Target: Chaperone NapD, from Niveibacterium (this may be one domain of it): MRIVGLVLRAKPMHLDAVCASLAALPGVELHVRDDSEGKLVVTVEDLPGHGTTETLTQVQLVPHLVCTTLAYEYADDATSDNPPDLSRASATPA

Starting design, a 65-residue minibinder: SSPLRAKFIAIIKELLASDSKEEYKEIKEKLEELKEEVEKSDEPDAEKLAKIIQIFINYVEKLLN

Backbone model:
Amino acid sequence: MRIVGLVLRAKPMHLDAVCASLAALPGVELHVRDDSEGKLVVTVEDLPGHGTTETLTQVQLVPHLVCTTLAYEYADDATSDNPPDLSRASATPA
Amino acid sequence: SSPLRAKFIAIIKELLASDSKEEYKEIKEKLEELKEEVEKSDEPDAEKLAKIIQIFINYVEKLLN
Repeated sequence: MRIVGLVLRAKPMHLDAVCASLAALPGVELHVRDDSEGKLVVTVEDLPGHGTTETLTQVQLVPHLVCTTLAYEYADDATSDNPPDLSRASATPA
Repeated sequence: SSPLRAKFIAIIKELLASDSKEEYKEIKEKLEELKEEVEKSDEPDAEKLAKIIQIFINYVEKLLN
């Protein structure tokens, strides 16, 4: 099982729309919403047919996101011990 | 829903508002204590919540180092 933690940022006026878009993505769970700072803390979990890499791509396509910060990945599946490739997802923050 | 999840949410809100290594050290300790409490609980999602808490322990450790 692979779980990825993300901190997302959007303008406070767009948080409802961002949350709605995230709710449509399989394996995405919203844990914290901070309206004053426009921050969201979510996790992305492996599901059958919906791998974390595919879902992370969909998260980055959600409209109104200012930036996405990878908090950390947790993987405890003995068949897949490779960490995710972060070089493409770690764009310079705005 | 659960009191343990509410504690997690409160600690993460503190993390998001924090910007000093002193605060990150305190948050890490809180997360470690909560993880132990979750692991000892008999809730059906305890294992998953413990993994999620560990994600943010590791994140805070990166902020400290």

Every structure and every ranking below is computed, not measured: what a mutation does is inferred from how convincing a prediction model finds the modelled interface.

## Variant 1: L16Q + K51W

Problem: L16 sits on the binder's helix 1 and K51 on its helix 3. What happens when a greasy side chain becomes a polar one, and a charged side chain becomes a large aromatic?

Solution: The variant ranks lower than the starting design, which remains the baseline. In the baseline, L16 packs against target V7, K39 and V41, and its backbone hydrogen-bonds to K39. K51 lies against target Y74 and forms a salt bridge with D76. Neither new side chain is placed with confidence. A likely reason is that Q16 is a poor match for a greasy patch while W51 has no charge to offer D76, but the pair doesn't show which change matters more.

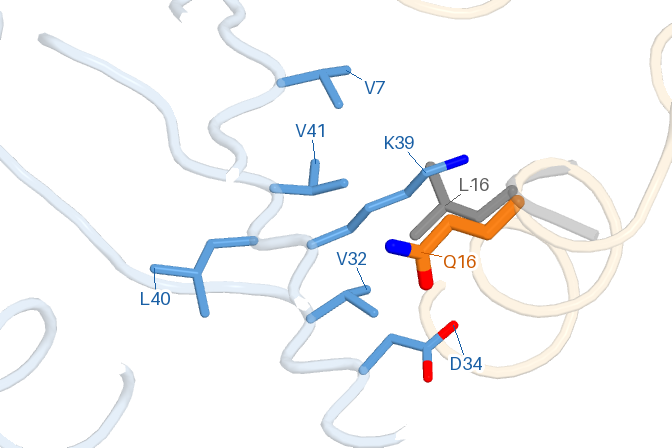
Close-up of L16Q laid onto the earlier design's pose, with the old side chain gray, the new one orange and target residues, including V7, K39 and V41, in blue. In every panel, a dashed line is a polar contact in that particular model; a bond that most other predictions lack is treated as absent in the text.

## Variant 2: K51G + Y59M

Problem: Both residues are on helix 3. K51G removes a side chain altogether, and Y59M trades an aromatic ring for a flexible, greasy chain. Can the helix do without them?

Solution: This is a poorer predicted binder than the baseline, which stays in place. K51 had its salt bridge with target D76 and its contact with Y74, while Y59 packed on target A71. The model doesn't settle on a position for either replacement. Glycine has no side chain with which to reach D76, so losing that charge pairing probably contributes. How much Y59M adds can't be separated.

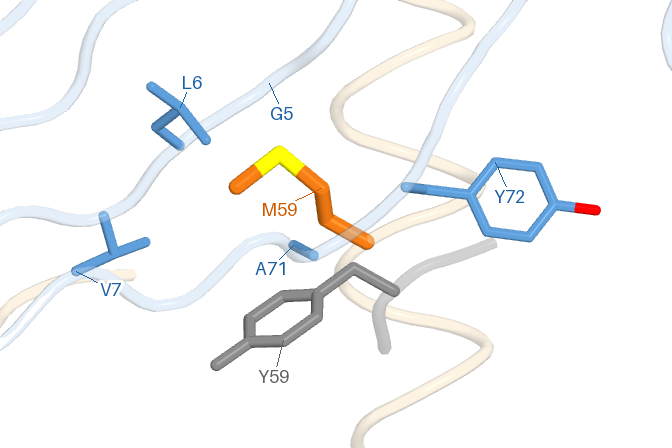
Close-up of Y59M, with target residues including V7, A71 and Y72.

## Variant 3: I12E

Problem: I12 is on helix 1, one turn before L16. How does a negatively charged side chain fare there?

Solution: Predicted affinity decreases, and the baseline is unchanged. I12 packs on target V32 and V41, two greasy valines, and E12 has no reliable modelled position among them. This mutation came alone, so the drop belongs to it. The probable cause is that glutamate's charge is costly to bury against valines, which offer it no partner.

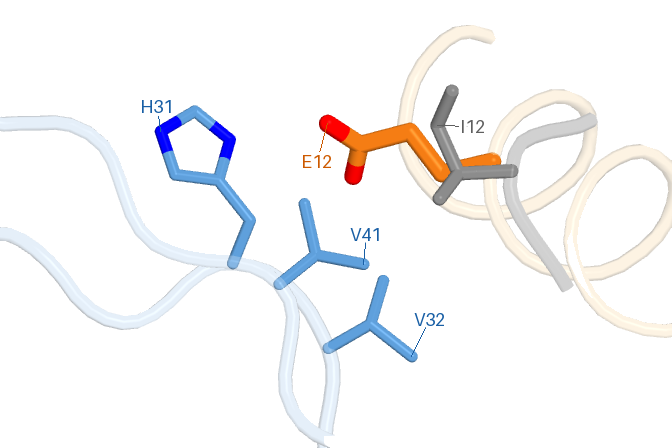
Close-up of I12E, with target residues H31, V32 and V41.

## Variant 4: N58K + K62R

Problem: Both residues lie toward the end of helix 3. N58K adds a longer, positively charged side chain, and K62R keeps the positive charge but changes the group that carries it. Does the helix end gain anything?

Solution: The variant outperforms the baseline in silico and becomes the new baseline. Position 58 packs on target Y72 both before and after. The clearer change is at 62, where K62 only grazed A71 and Y72, while the side chain of R62 hydrogen-bonds to the backbone of target L70 and A71. Elsewhere, K48 now packs on target M1 and Y59 on V7. Arginine can form several hydrogen bonds at once, which may account for part of the gain, though the two mutations were not tested apart.

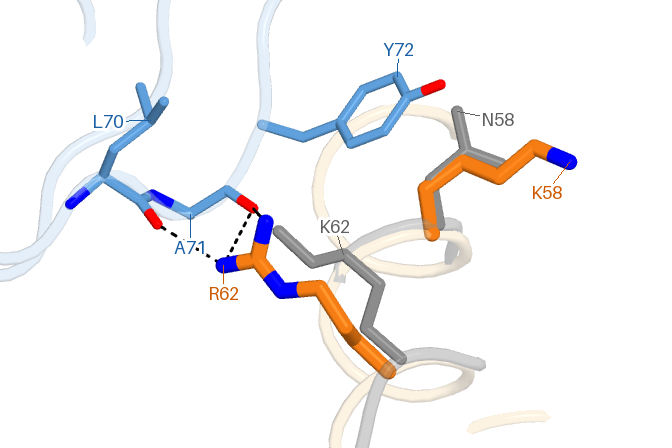
Close-up of K62R and N58K, with target residues L70, A71 and Y72.

## Variant 5: L16D + K58S

Problem: L16D puts a short, negatively charged side chain on helix 1. K58S shortens the newly introduced lysine on helix 3 and removes its charge. Can the baseline absorb both?

Solution: It is expected to be a much weaker binder, so the baseline holds. L16 was packed on target K39 and V41, and K58 on Y72, but neither D16 nor S58 has a trustworthy pose. Aspartate is small and charged, so it probably can't replace leucine's greasy contact with V41, even with K39 nearby. The share owed to K58S stays unknown.

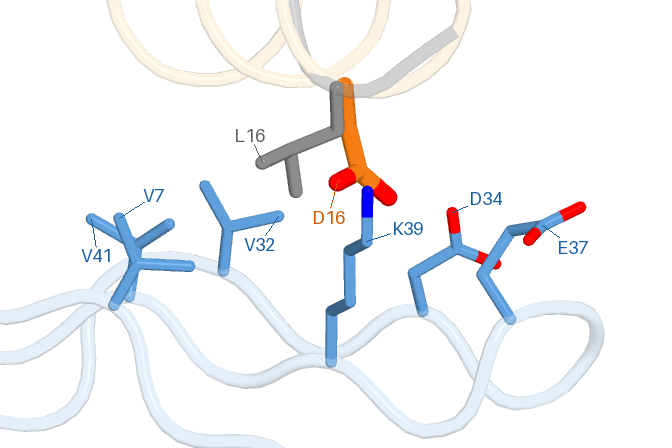
Close-up of L16D laid onto the earlier design's pose, with target residues including V32, K39 and V41.

## Variant 6: L16V + I55L

Problem: Here every side chain stays greasy. L16V trims one on helix 1, and I55L swaps one on helix 3 for another of equal size but different branching. Is greasiness enough?

Solution: The variant ranks far lower, and the baseline is kept. L16 packed on target K39 and V41, and I55 on I3, Y72 and Y74. The model is unsure where both replacements go. Since polarity hardly changes, the result suggests that size and shape count at one or both positions. The contacts can't say which.

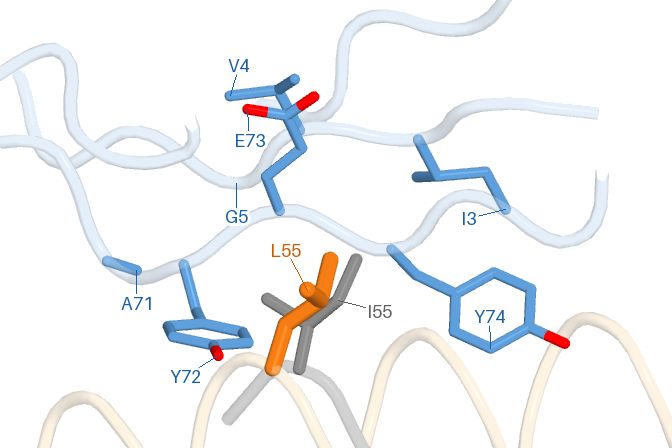
Close-up of I55L, with target residues including I3, Y72 and Y74.

## Variant 7: L16A

Problem: What if L16 is cut back to alanine, with nothing else altered?

Solution: Predicted affinity decreases sharply, and the baseline stands. The leucine's packing on target K39 and V41 is no longer modelled with any confidence once A16 takes its place. Because this mutation is alone, the large drop can be assigned to position 16. Alanine is still nonpolar but much smaller, so the missing bulk is the likely explanation.

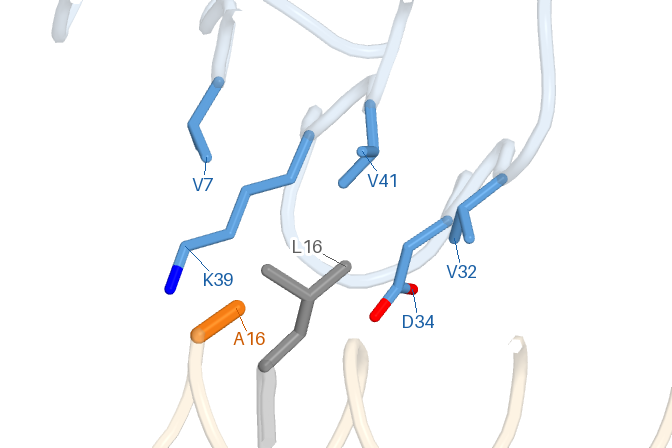
Close-up of L16A, with target residues including V7, K39 and V41.

## Variant 8: K13N

Problem: K13 is on helix 1, next to I12. Can a shorter, uncharged polar side chain stand in for this lysine?

Solution: No gain here: the variant underperforms the baseline in silico, and the baseline carries on. K13 packs on target V32, a contact its long carbon chain can make despite the charge at its tip. N13 is not confidently positioned. Asparagine is probably too short and too polar to cover the valine in the same way.

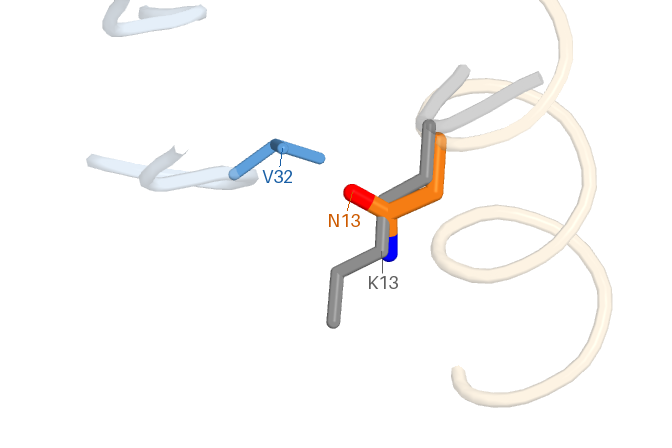
Close-up of K13N, with target residue V32.

## Variant 9: K51E + K58R

Problem: On helix 3, K51E reverses a charge while K58R preserves one. What does the combination do?

Solution: It is a far poorer predicted binder, and the baseline doesn't move. K51 packed on target Y74 and paired with D76, and K58 packed on Y72. Neither E51 nor R58 gets a dependable pose. Glutamate would put a negative charge near the negative D76, so repulsion is a reasonable suspicion. Still, K58R was present too, and its effect is not isolated.

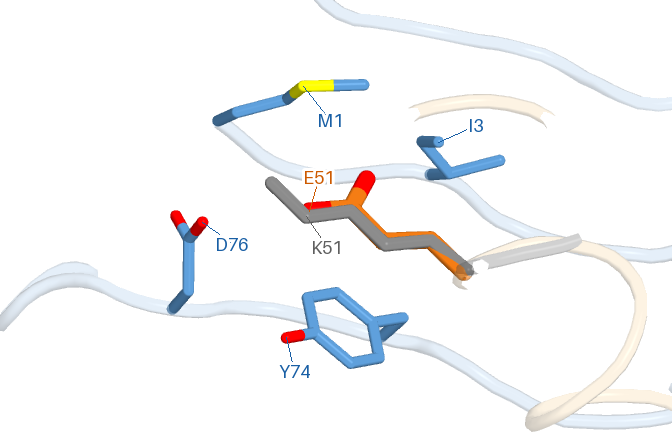
Close-up of K51E laid onto the earlier design's pose, with target residues M1, I3, Y74 and D76.

## Variant 10: I12L

Problem: Position 12 on helix 1 now changes from isoleucine to leucine, which has the same atoms in a different branching pattern. Does so small a difference register?

Solution: It does: the variant ranks higher and becomes the new baseline. L12 packs on target V32 and V41, exactly as I12 did, so the listed contacts don't explain the improvement. Perhaps leucine's shape simply fits the two valines better, but that is a guess from the chemistry.

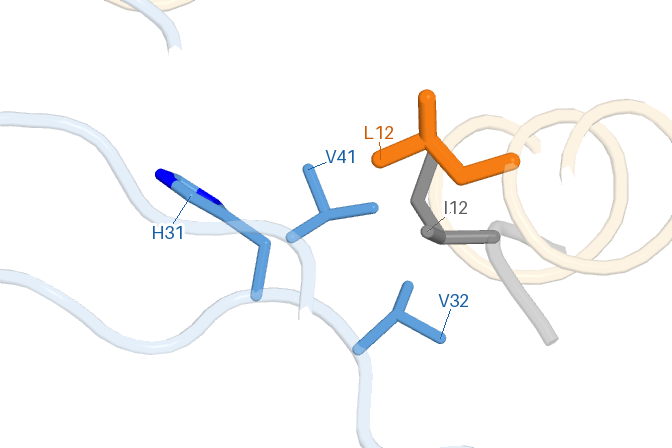
Close-up of I12L, with target residues H31, V32 and V41.

## Variant 11: L16K + F56L

Problem: L16K places a long, positively charged side chain on helix 1. F56L replaces an aromatic ring on helix 3 with a smaller greasy group. Will length at one site and greasiness at the other suffice?

Solution: The variant is expected to be a much weaker binder, and the baseline remains. L16 packed on target V32, K39 and V41, with its backbone hydrogen-bonded to K39, while F56 packed on V41 and A71. Both new side chains lack a confident placement. Lysine brings a positive charge close to target K39, which is likely unfavorable. Whether losing the ring at 56 matters as well can't be told from this pair.

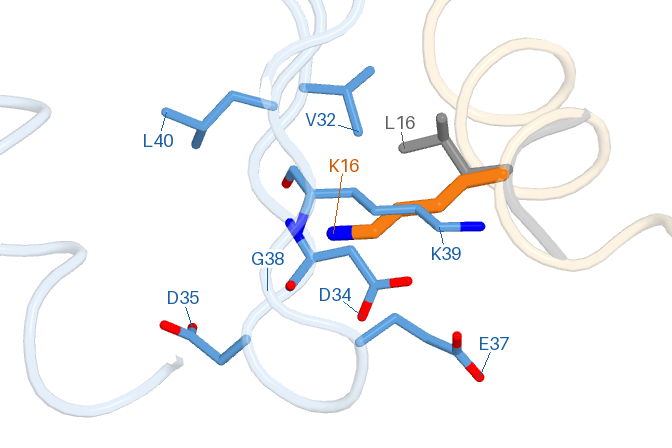
Close-up of L16K laid onto the earlier design's pose, with target residues including V32, K39 and L40.

## Variant 12: I9Q

Problem: I9 is on helix 1, next to F8. What follows when this greasy residue becomes polar?

Solution: Predicted affinity increases, and I9Q joins the baseline. I9 made only faint contact with target H31 and V32, whereas Q9 packs on V32. The picture is mixed, though, because R5 no longer shows its salt bridge with target E29, and K13 no longer packs on V32. One possible reason is that a side chain so lightly covered by the target is better off polar, but the contacts alone don't account for the gain.

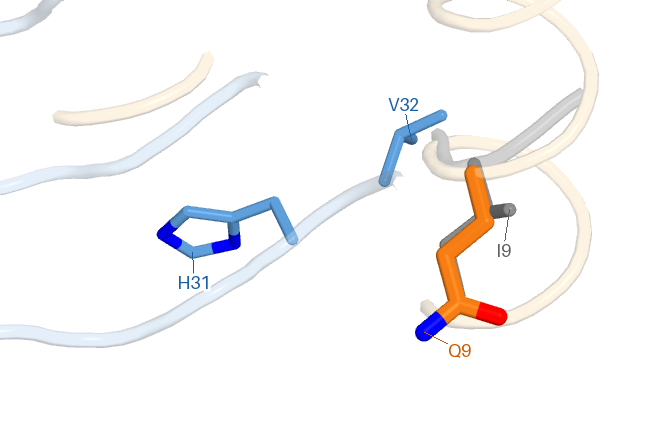
Close-up of I9Q, with target residues H31 and V32.

## Variant 13: I52K

Problem: I52 is on helix 3, beside K51. Does a lysine work where a greasy residue has been packing?

Solution: The variant outperforms the baseline in silico and replaces it. I52 packed on target I3, H31 and T43. K52 keeps the contact with I3 and adds salt bridges with target E29 and E45. Around it, L12 gains H31 but gives up V41, L16 gains V32 but drops its backbone hydrogen bond to K39, and K48 now packs on E45. The likely benefit is charge: lysine offers the two glutamates a positive partner that isoleucine could not.

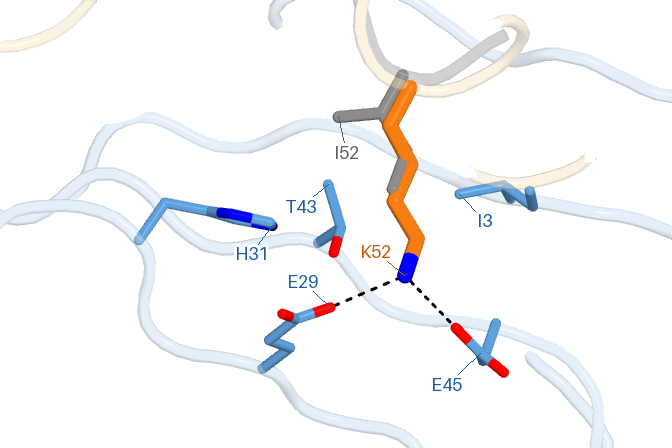
Close-up of I52K, with target residues I3, E29, H31, T43 and E45.

## Variant 14: K13R

Problem: Position 13 on helix 1 is tried again, this time with arginine, which is also long and positively charged. Does it matter which of the two is used?

Solution: Barely, if at all: the variant ranks about level, so the baseline is retained. R13 packs on target V32 just as K13 does. The side chain of Y59 also picks up a hydrogen bond to the backbone of target T92, with no visible benefit to the ranking. The similar length and charge of the two residues probably explain the tie.

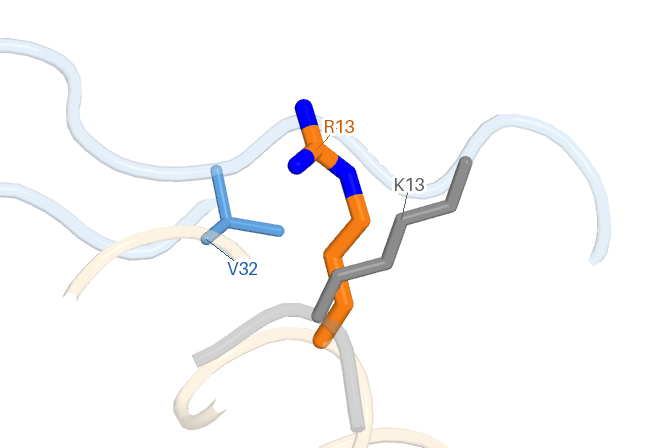
Close-up of K13R, with target residue V32.

## Variant 15: D19K + E29R

Problem: D19 is in the loop after helix 1, and the binder's own E29 is on helix 2. Both go from negative to positive. Does the target notice?

Solution: Predicted affinity is essentially unchanged, and the baseline stays. Neither position has a lasting contact with the target, before or after. Both charges are probably too far from the interface to have much influence.

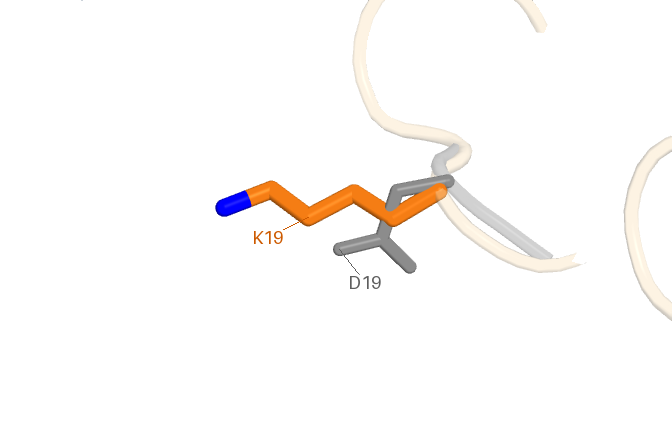
Close-up of D19K, with no target residue close enough to be drawn.

## Variant 16: L64I

Problem: L64 is the next-to-last residue, at the end of helix 3. Does changing its branching to that of isoleucine have any effect?

Solution: The two designs come out about equal as predicted binders, so the baseline is not replaced. Neither L64 nor I64 holds a steady contact with the target. With size and greasiness also preserved, there is little reason to expect a shift.

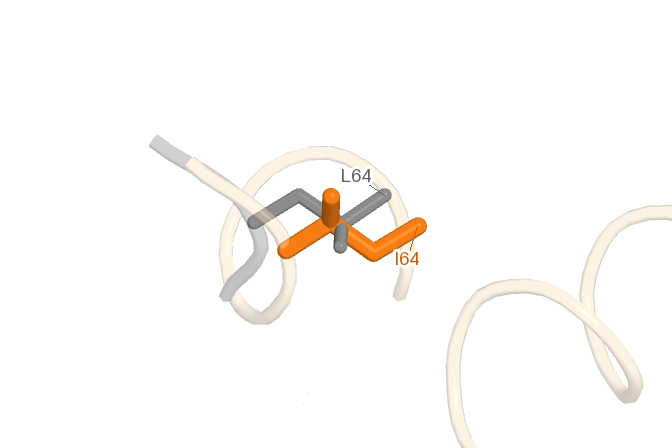
Close-up of L64I, with no target residue close enough to be drawn.

## Variant 17: E33R + Q54F

Problem: E33R reverses a charge on helix 2, and Q54F puts an aromatic ring on helix 3. Neither original residue touches the target steadily. Can such positions still change the prediction?

Solution: The variant is a better predicted binder and becomes the new baseline. F54 now packs on target Y72 and Y74, where Q54 had no steady contact, and K51 gains packing on I3. R33 still doesn't reach the target. An aromatic side chain suits a pair of tyrosines, so F54 is the likelier source of the gain, but the two mutations were never separated.

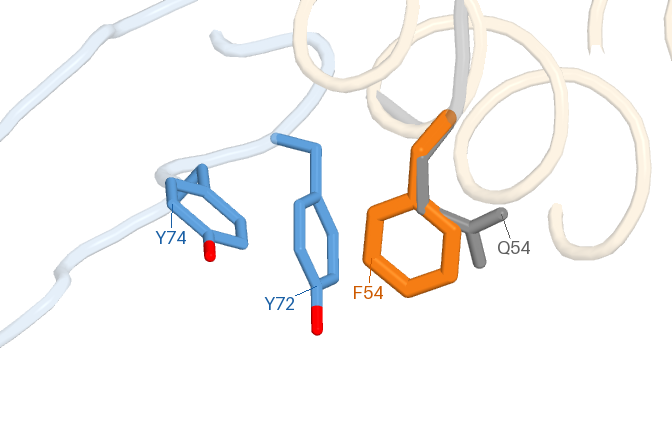
Close-up of Q54F, with target residues Y72 and Y74.

## Variant 18: D42S + D45G

Problem: Both aspartates are in the loop leading into helix 3. What if both negative charges are removed?

Solution: The variant ranks about the same, and the baseline is kept. Neither position contacts the target steadily in either version. F56 does lose its packing on target T43, yet the ranking hardly responds. The loop is probably too remote for its charge to count for much.

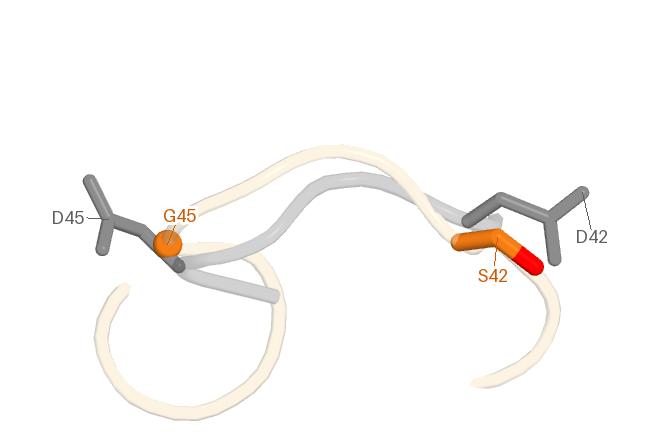
Close-up of D42S and D45G, with no target residue close enough to be drawn.

## Variant 19: I11L

Problem: I11 is on helix 1, right beside L12. Does the isoleucine-to-leucine swap do anything here?

Solution: Nothing noticeable: predicted affinity stays about where it was, and the baseline is unchanged. Neither I11 nor L11 has a steady target contact. Since the swap also preserves size and greasiness, a flat result is unsurprising.

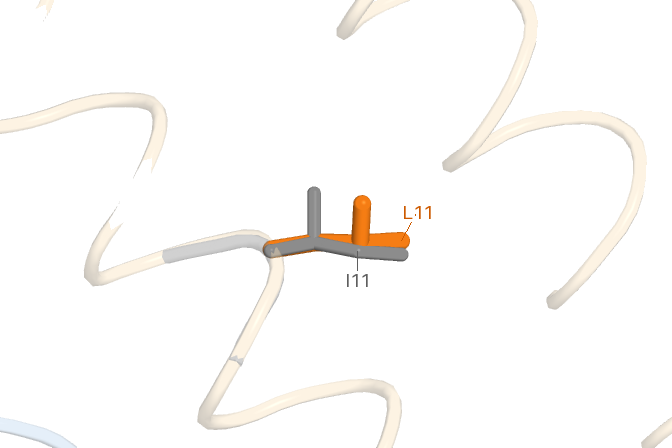
Close-up of I11L, with no target residue close enough to be drawn.

## The best design and what the target wants

The best design overall is the one from variant 17. It carries I9Q + I12L + E33R + I52K + Q54F + N58K + K62R and ranks far higher than the starting design: SSPLRAKFQAILKELLASDSKEEYKEIKEKLERLKEEVEKSDEPDAEKLAKKIFIFIKYVERLLN

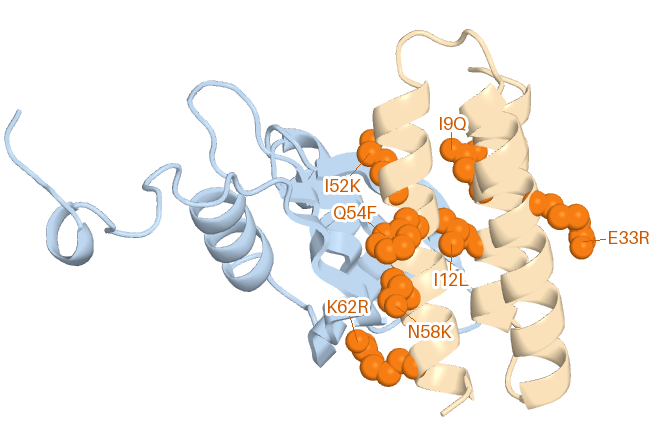
The whole final complex, with the target pale blue, the binder pale orange and the side chains that differ from the start shown as orange spheres.

The predictions favor a binder that reads this target as greasy strands with acidic residues close by. Helices 1 and 3 carry the interface.

On helix 1, position 16 is the most demanding. It faces target V32, K39 and V41, and leucine is favored. Alanine alone costs a great deal, and glutamine, aspartate, valine and lysine all appear in variants that rank lower. Position 12 wants a greasy side chain against H31 and V32, with leucine ahead of isoleucine and glutamate to be avoided. Position 13 needs a long, positively charged chain over V32: lysine and arginine are equivalent, and asparagine is worse. At position 9, glutamine is preferred to isoleucine.

On helix 3, positive charge suits the target's acids. K52 pairs with E29 and E45, a gain seen from a single mutation. K51 pairs with D76, and tryptophan, glycine and glutamate there all came in lower-ranked variants, though always with a partner mutation. Aromatic F54 against Y72 and Y74, and K58 with R62 near the backbone of L70 and A71, belong to favored pairs whose shares are unresolved. I55, F56 and Y59 supply greasy and aromatic packing. Their replacements also ranked lower only in combination, so keeping them is the cautious choice.

R5, F8 and K48 make contacts in the final model but were never varied, so their importance is untested. Positions 11, 19, 29, 42, 45 and 64 lie away from the target, and the changes tried there made little difference. The predictions favor spending mutations where a side chain can reach the target, matching grease to its valines and positive charge to its acids, and avoiding small, polar or charged replacements at position 16.